# Fitting a nanobody to a DUF5655 protein

The target is a DUF5655 domain-containing protein from Bacteroidota, and the sequence here may be just one domain of it. Its site combines helical surface with a short strand and nearby loops, mixing hydrophobic and charged residues.

Target: MWTCPICAREFTATNQLHSCRERNLGDFLAGKSAHTVDLFDHLITEFLQLAPVKAYPTKSMIALGLKTNFAYVTQLGKNFIDVVFPFDEIYDDNLCFAKIKTVPGTNQHNHHFRMYLKEDINDEVRGFMRKSLEAES

Starting nanobody: EVQLQASGGGLVQAGGSLRLSCAASRSLSDIFRTGWYRQAPGKQRELVASIQFNGRTRYPDSVKGRFAISRDNAENTVYLQMNSLKPEDTAVYYCNTLTYLASEFWGQGTQVTVSS

Modelled complex:
């Protein structure tokens, strides 16, 4: 199953040709609280210090990518955002990840970070942000 | 593709004001950040104002309190109000946009000249 990174449509074949409608991230952010939009834009600001990261909506979440998708904003709550870092190793010696879940049948370990405040992006989190981008190099 | 058209430059006496406009060819609602930069001869281009999708603005100390950036989404236009102009503000001013897809677009420059 492949989800087009531009239009969020699902297909059985990777990179399937189709008539793709561009999705506007601003429309996806519409209706979210001002605080939540501030958190998301701060996350983007922090990533842009490291690399030209792309952010775009999928079916129900926002994908973050360079060559491939390396992270996801999985929830835009009333006063928080949830960010998932899929790594191929388990990093459980930290204070920032609320949980780590392995995708069944894979070596994908989803590390869940809930951001309530801009300051929740600290040096530990920045370290994992850099690690997520190293896999893209 | 976003096409940007900057206008409003000109000659002004020190202490005067100018308002620059940057018209975008498409909606500003999918643009992460719009900014104004300036470049004087022999110097590097420097940021003078930016506004993000969430409305957050940023200014360097050299213009803070004198310059104000604003956005009109209905007109797809970003403005730079420049007050209390000094000869040091003389430069070519450029607007740019950065989309959420990490694409960066630059407008053509508009000359601002501040005489004493």
């Amino acid at each position: 199953m492949w989800t087009c990174p531009i239009c969020a449509r699902e297909f059985t074949a990777t990179n399937q040709l189709h008539s793709c409608r561009e999705r506007n991230l601003g429309d996806f952010l519409a209706g979210k609280s001002a605080h939540t939009v501030d958190l998301f834009d701060h996350l983007i600001t922090e990533f842009l210090q490291l690399a030209p990261v792309k952010a775009y909506p999928t079916k129900s979440m926002i994908a973050l990518g360079l060559k491939t998708n390396f992270a996801y904003v999985t929830q835009l709550g009333k006063n928080f955002i949830d960010v998932v870092f899929p790594f191929d190793e388990i990093y459980d010696d930290n204070l920032c990840f609320a949980k780590i879940k392995t995708v069944p049948g894979t070596n994908q370990h989803n590390h869940h970070f809930r951001m309530y405040l801009k300051e929740d992006i600290n040096d530990e989190v920045r370290g994992f942000m850099r690690k997520s981008l190293e896999a893209e190099s | 593709e976003v096409q940007l058209q900057a206008s409003g430059g000109g000659l002004v006496q020190a202490g005067g004001s100018l308002r620059l406009s940057c018209a975008a060819s498409r909606s500003l609602s999918d643009i992460f950040r719009t900014g104004w930069y300036r470049q004087a001869p022999g110097k590097q281009r420097e940021l003078v104002a930016s506004i993000q999708f969430n409305g957050r603005t940023r200014y360097p100390d050299s213009v803070k309190g004198r310059f104000a950036i604003s956005r009109d989404n209905a007109e797809n236009t970003v403005y730079l109000q420049m007050n209390s102009l000094k000869p040091e503000d003389t430069a070519v001013y450029y607007c740019n946009t950065l989309t959420y897809l990490a694409s960066e677009f630059w407008g053509q420059g508009t000359q601002v000249t501040v005489s004493s």

Numbering runs sequentially along each chain, not by an antibody scheme. All structures and outcomes here come from computer prediction, with no experiment behind them. Each variant is built on the best design so far and compared with it, and substitutions always refer to the binder.

## CDR1 and CDR2 on the helices and N-terminal segment

Q: Does D30Y+N54Y strengthen predicted binding to the target?

A: Yes, predicted binding is stronger. In CDR1, Y30 trades the aspartate's contact with target N24 for I6, R23 and G26. In CDR2, Y54 gives up hydrogen bonds to target D38 and D41 and lies against S33, A34 and V37. Binder R26 and S27 also gain hydrogen bonds to the target's N-terminal backbone. Broader packing may explain the gain, though neither tyrosine can take sole credit. Both carry forward.

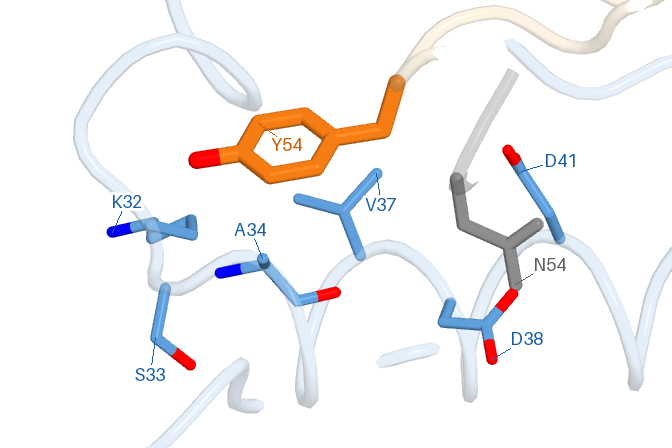
N54Y near target S33, A34, V37, D38 and D41, with the old side chain gray, the new one orange and target residues blue. The close-ups each come from a single predicted structure, whose polar contacts are dashed; only those that persist from model to model count as bonds in the text.

Q: Can you say whether S27L raises computed binding?

A: It doesn't; predicted binding falls sharply. Binder S27 touches target I6 and makes a backbone hydrogen bond with P5. With leucine the complex cannot be modelled reliably, perhaps because the larger side chain crowds that close approach.

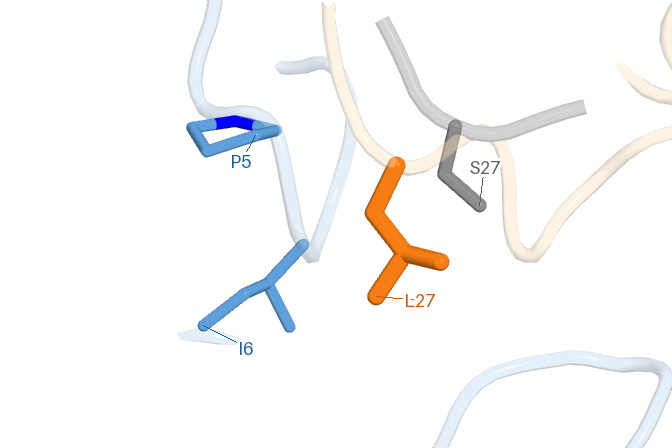
S27L beside target P5 and I6.

Q: I'm curious: is F53W predicted to leave the target bound more firmly?

A: No, far less firmly in the prediction, with no dependable pose. Binder F53 rests on target L29 and V37. Tryptophan is also hydrophobic, but its larger ring system may not fit there.

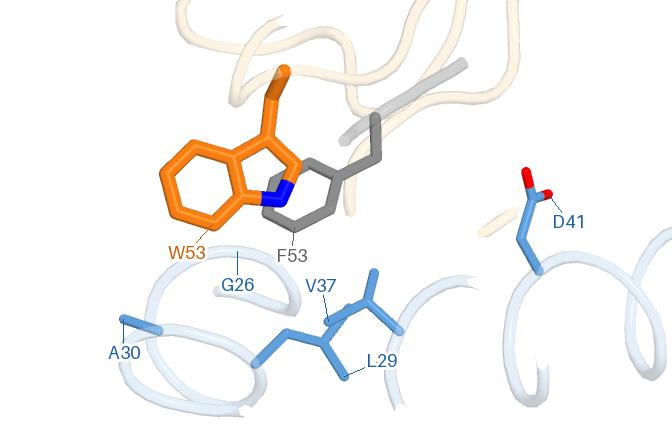
F53W near target G26, L29, A30, V37 and D41.

Q: Is F32L+Y54F predicted to bind more weakly than the best design so far, or more strongly?

A: Much more weakly, most likely, and its modelled placement is uncertain. Binder F32 covers target D41, I44 and L48, while Y54 meets S33, A34 and V37. Losing the ring at 32 or the hydroxyl at 54 could be responsible.

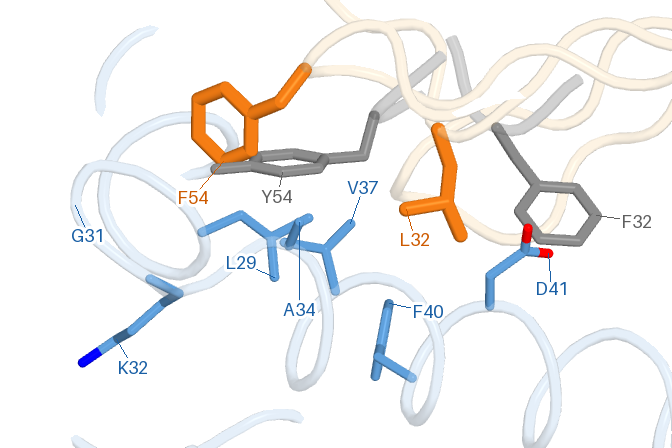
F32L+Y54F among target L29, A34, V37, F40 and D41.

## CDR3, the hydrophobic patch and the strand

Q: Does Y30H+Y100N strengthen modelled binding?

A: No, computed binding gets much weaker, and no convincing complex emerges. Binder Y100, in CDR3, sits against target L25, L29, F40 and A55 and hydrogen-bonds to D41. Small, polar asparagine seems a poor cover for that greasy patch, although histidine may also disturb Y30's contacts with target I6, R23 and G26.

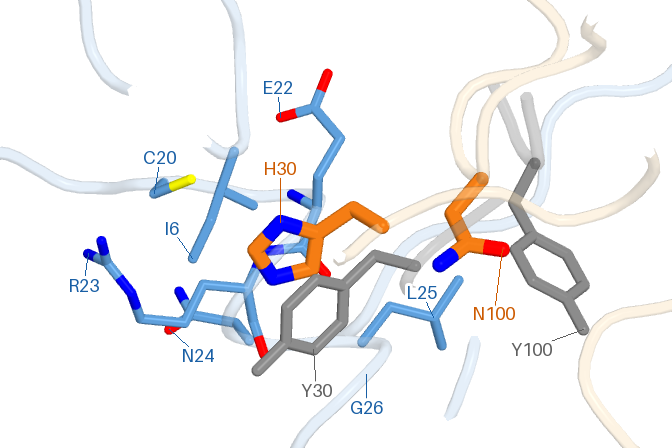
Y30H+Y100N laid onto the earlier design's pose, near target I6, R23, L25 and G26.

Q: Can you say whether Y100F raises computed binding?

A: It does, in the prediction. Removing the hydroxyl costs the hydrogen bond to target D41, and the binder shifts. F100 now lies against target L25, G26 and L29, without the backbone bond to A55. Binder F32 leaves target I44 and L48, while R26 gains a salt bridge with E22 and a hydrogen bond to C7's backbone. A nonpolar ring may suit the leucines better, or the gain may come from the shift. F100 is kept.

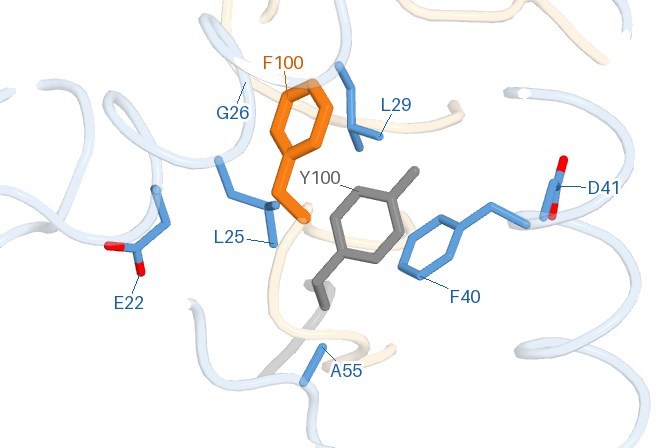
Y100F near target L25, G26, L29, F40, D41 and A55.

Q: Is F32R+F100Y expected to hold the target more firmly than the best design so far?

A: No, far less firmly, according to the prediction, which finds no reliable arrangement. Binder F32 now contacts target L29, V37, F40 and D41. Arginine could pair with D41 but would bring charge into mostly hydrophobic surroundings. It is the likelier culprit, since earlier designs accommodate Y100, though that reversal may cost something too.

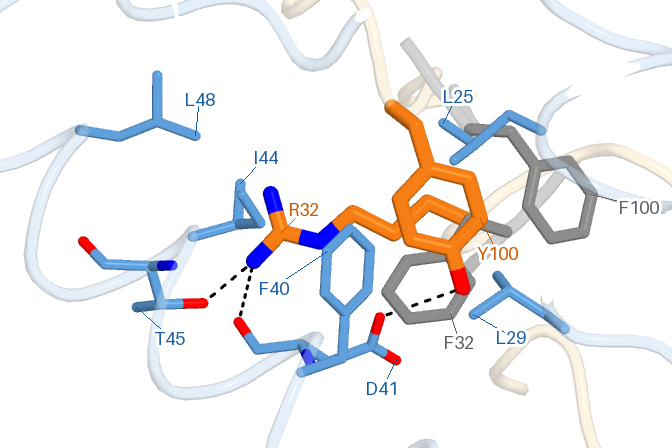
F32R+F100Y near target L25, L29, F40, D41 and I44.

Q: Would F100S+S103E be expected to bind more weakly or more strongly?

A: Far more weakly, the prediction suggests, with no trustworthy pose. Serine removes the ring that covers target L25, G26 and L29. Binder S103 only grazes target K54, and any attraction between glutamate and that lysine seems insufficient to compensate.

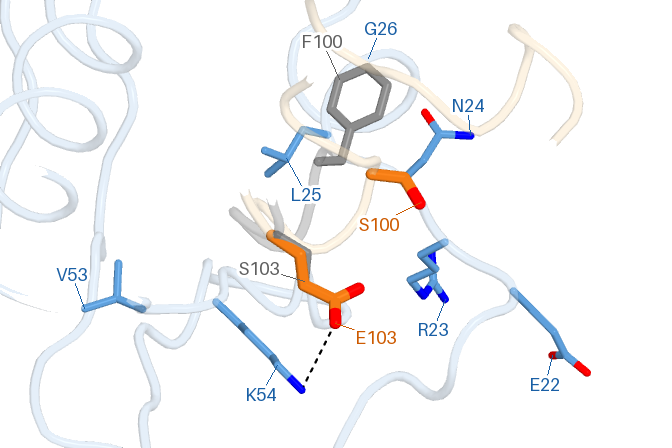
F100S+S103E near target L25, G26, V53 and K54.

Q: Does A102S strengthen predicted binding?

A: No, modelled binding gets weaker. Both alanine and serine touch target K54, so the local contact explains little. Elsewhere, binder Y30 loses a hydrogen bond to target D27, F32 loses F40 and F53 loses V37, suggesting that the added hydroxyl unsettles the wider fit.

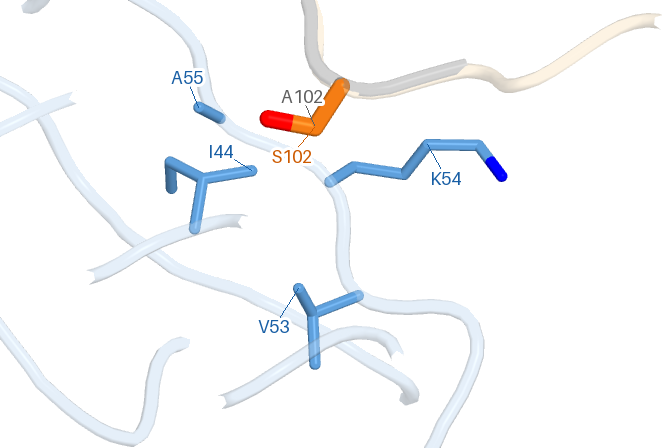
A102S beside target I44, V53, K54 and A55.

## The helical face and its charged rim

Q: Can you say whether F53I raises modelled binding?

A: It doesn't; predicted binding drops steeply, and the binder cannot be placed with confidence. F53 spans target L29, A30 and V37. Isoleucine is hydrophobic but shorter and branched, so shape and reach probably matter in this arrangement.

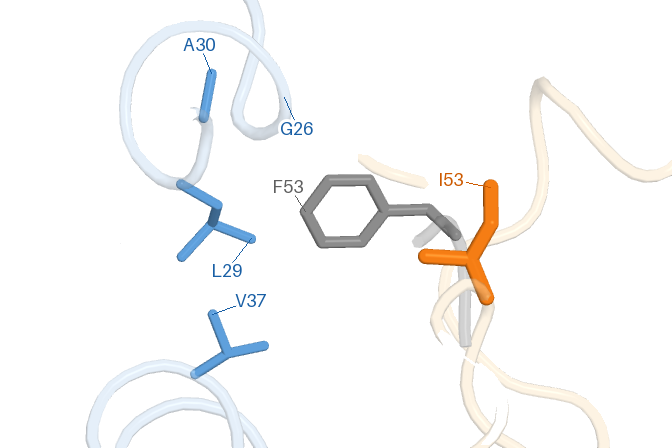
F53I near target G26, L29, A30 and V37.

Q: I'm wondering, is F32E+F53Q predicted to leave the target bound more firmly?

A: No, much less firmly in the model, which yields no credible complex. Both rings contact target L29 and V37, and both give way to polar side chains. Glutamate may also repel target D41. The two effects cannot be separated.

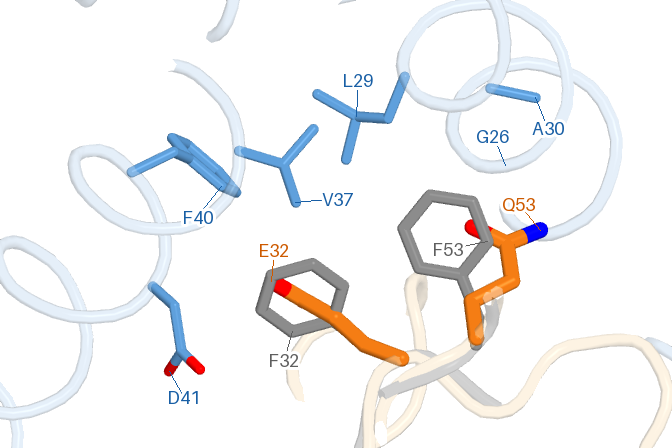
F32E+F53Q laid onto the earlier design's pose, near target L29, A30, V37, F40 and D41.

Q: Is Y30W+R33K predicted to bind more weakly or more strongly?

A: Much more weakly, most likely, with the modelled pose left uncertain. Binder Y30 touches target I6 and R23 and hydrogen-bonds to D27. Binder R33 forms a salt bridge with target D41 and a hydrogen bond to T45. Tryptophan lacks the hydroxyl and lysine has less hydrogen-bonding capacity than arginine, so either could be at fault.

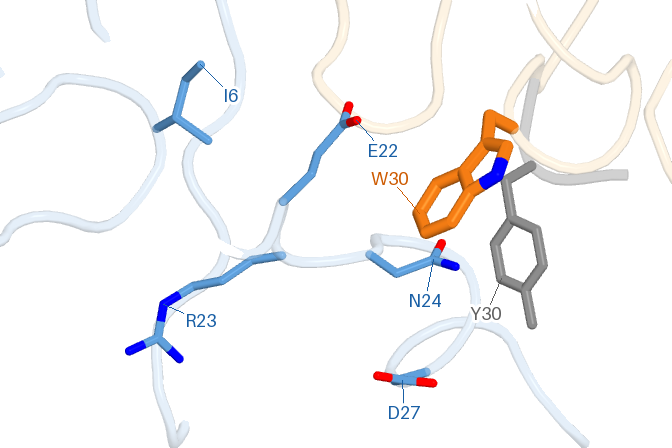
Y30W near target I6, E22, R23, N24 and D27.

Q: Does Y30R+Y54H strengthen computed binding?

A: No, predicted binding stays about the same. R30 keeps contact with target I6 and turns the hydrogen bond to D27 into a salt bridge. H54 only brushes target V37, losing the tyrosine's contact with A34 and hydrogen bond to D38, though binder Q52 picks up a bond to D38. Gains and losses may cancel, and both tyrosines stay.

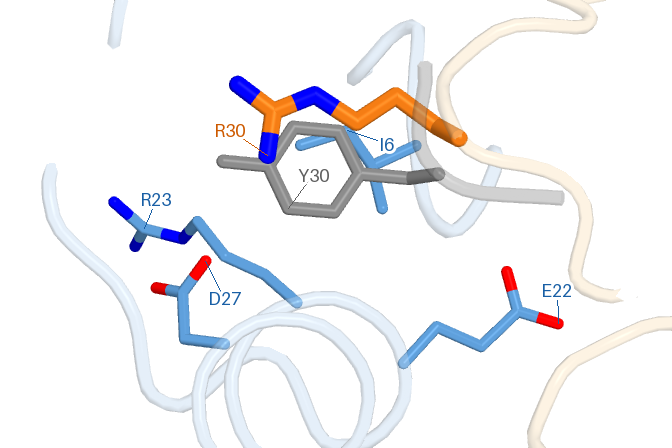
Y30R near target I6, E22, R23 and D27.

Q: Can you say whether Y30D+L101R raises predicted binding?

A: It doesn't; computed binding is far lower, with no dependable placement. Aspartate puts a negative charge where Y30 bonds to target D27. Binder L101 lies against target R21 and E22, with a backbone bond to A55, so arginine would meet both like and opposite charges. Repulsion is plausible at either position.

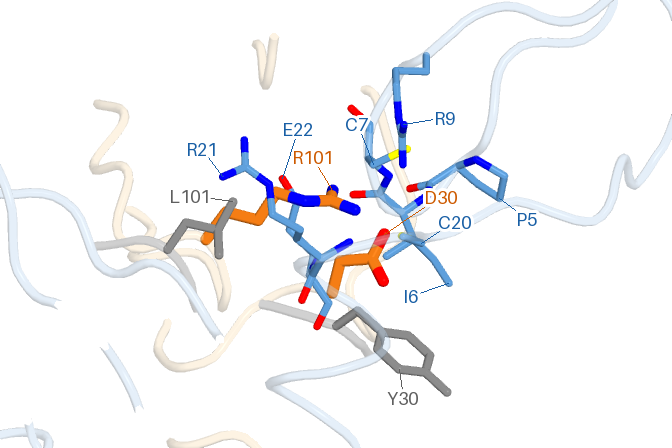
Y30D+L101R laid onto the earlier design's pose, near target I6, C20, R21 and E22.

Q: Is R26P expected to leave the target held more firmly?

A: No, far less firmly in the prediction. Binder R26 runs along target I6, C7 and A8, hydrogen-bonds to the backbone there and forms a salt bridge with E22. Proline, which has no charge or hydrogen-bond donor, touches only P5. Binder S27 also loses its backbone bond to P5, suggesting that arginine helps secure this edge.

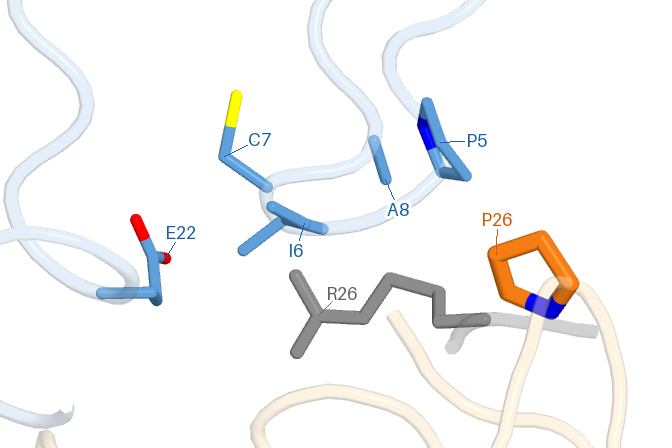
R26P beside target P5, I6, C7, A8 and E22.

## CDR2 around target V37 and D41

Q: Would Q52Y be expected to bind more weakly or more strongly?

A: Probably neither; the two designs are predicted to be roughly equal. Tyrosine preserves glutamine's hydrogen bond to target D41 and adds packing against it. Binder Y30, F53 and Y54 lose contacts with target D27, V37 and D38 respectively, which may offset that addition. Q52 stays.

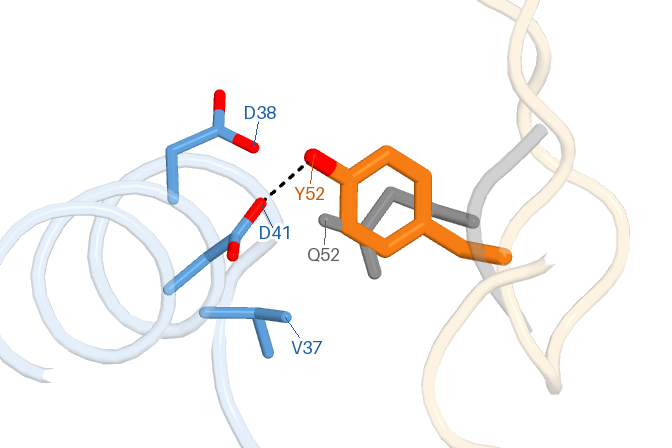
Q52Y near target V37, D38 and D41.

Q: Does F53S+S103A strengthen predicted binding?

A: No, modelled binding gets much weaker. S53 hardly reaches target V37 and leaves L29 and A30, while A103 loses the faint contact with target K54. Some contacts form elsewhere, but binder R26 loses its salt bridge with target E22, and S27 leaves P5. The missing ring is the likelier cause, though it isn't tested alone.

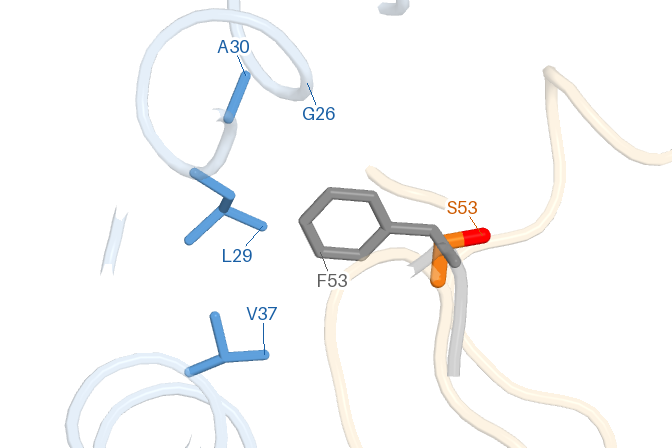
F53S near target G26, L29, A30 and V37.

Q: Can you say whether F53I+Y54S raises computed binding?

A: It does; predicted binding is stronger, and the pose shifts. I53 leaves the ring's place on target L29, A30 and V37 to rest against D41. S54 gives up the tyrosine's bond to target D38, touches V37 and hydrogen-bonds to D41 through both backbone and side chain. Binder S29 and Y30 engage target N24 and F32 regains I44, while the bonds to the target's N-terminal backbone disappear.

F53I alone fares badly, so serine changes the outcome, perhaps by letting CDR2 settle against target D41. Y54S is not tested alone, so isoleucine's contribution is unknown. Both are kept.

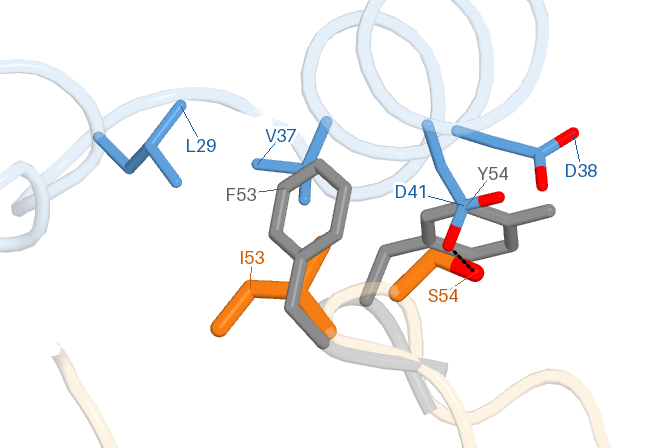
F53I+Y54S near target L29, V37, D38 and D41, with the old binder laid onto the new pose.

## What the target wants from a binder

The best design overall is D30Y+F53I+N54S+Y100F relative to the start. It is predicted to bind far better than the starting nanobody, with a confidently modelled interface.

Final nanobody: EVQLQASGGGLVQAGGSLRLSCAASRSLSYIFRTGWYRQAPGKQRELVASIQISGRTRYPDSVKGRFAISRDNAENTVYLQMNSLKPEDTAVYYCNTLTFLASEFWGQGTQVTVSS

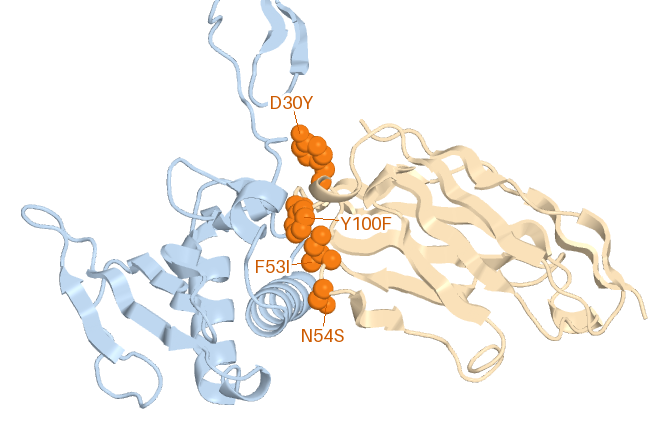
The final complex, with the target pale blue, the binder pale orange and side chains that differ from the start as orange spheres.

The predictions favor two hydrophobic rings: binder F32 against target D41, I44 and L48, and F100 against L25 and A55, with a backbone bond to A55. Phenylalanine does better than tyrosine at 100. Beside it, binder L101 meets target E22 and Y56, and A102, preferred over serine, meets P52.

They also favor polar partners for the target's acids. Binder Q52 and S54 hydrogen-bond to target D41, R56 forms salt bridges with D38 and D41 despite lying near K118, and R26 pairs with E22. Binder S29 and Y30 engage target N24, though position 30 appears to allow some variety.

The predictions argue against leucine at binder position 27, proline at 26 and tryptophan at 53, and every variant that replaces F32 or removes the ring at 100 fares badly, albeit alongside another substitution. Positions 53 and 54 are best chosen together: next to Y54, phenylalanine beats every alternative tried, while isoleucine is favored only when paired with S54.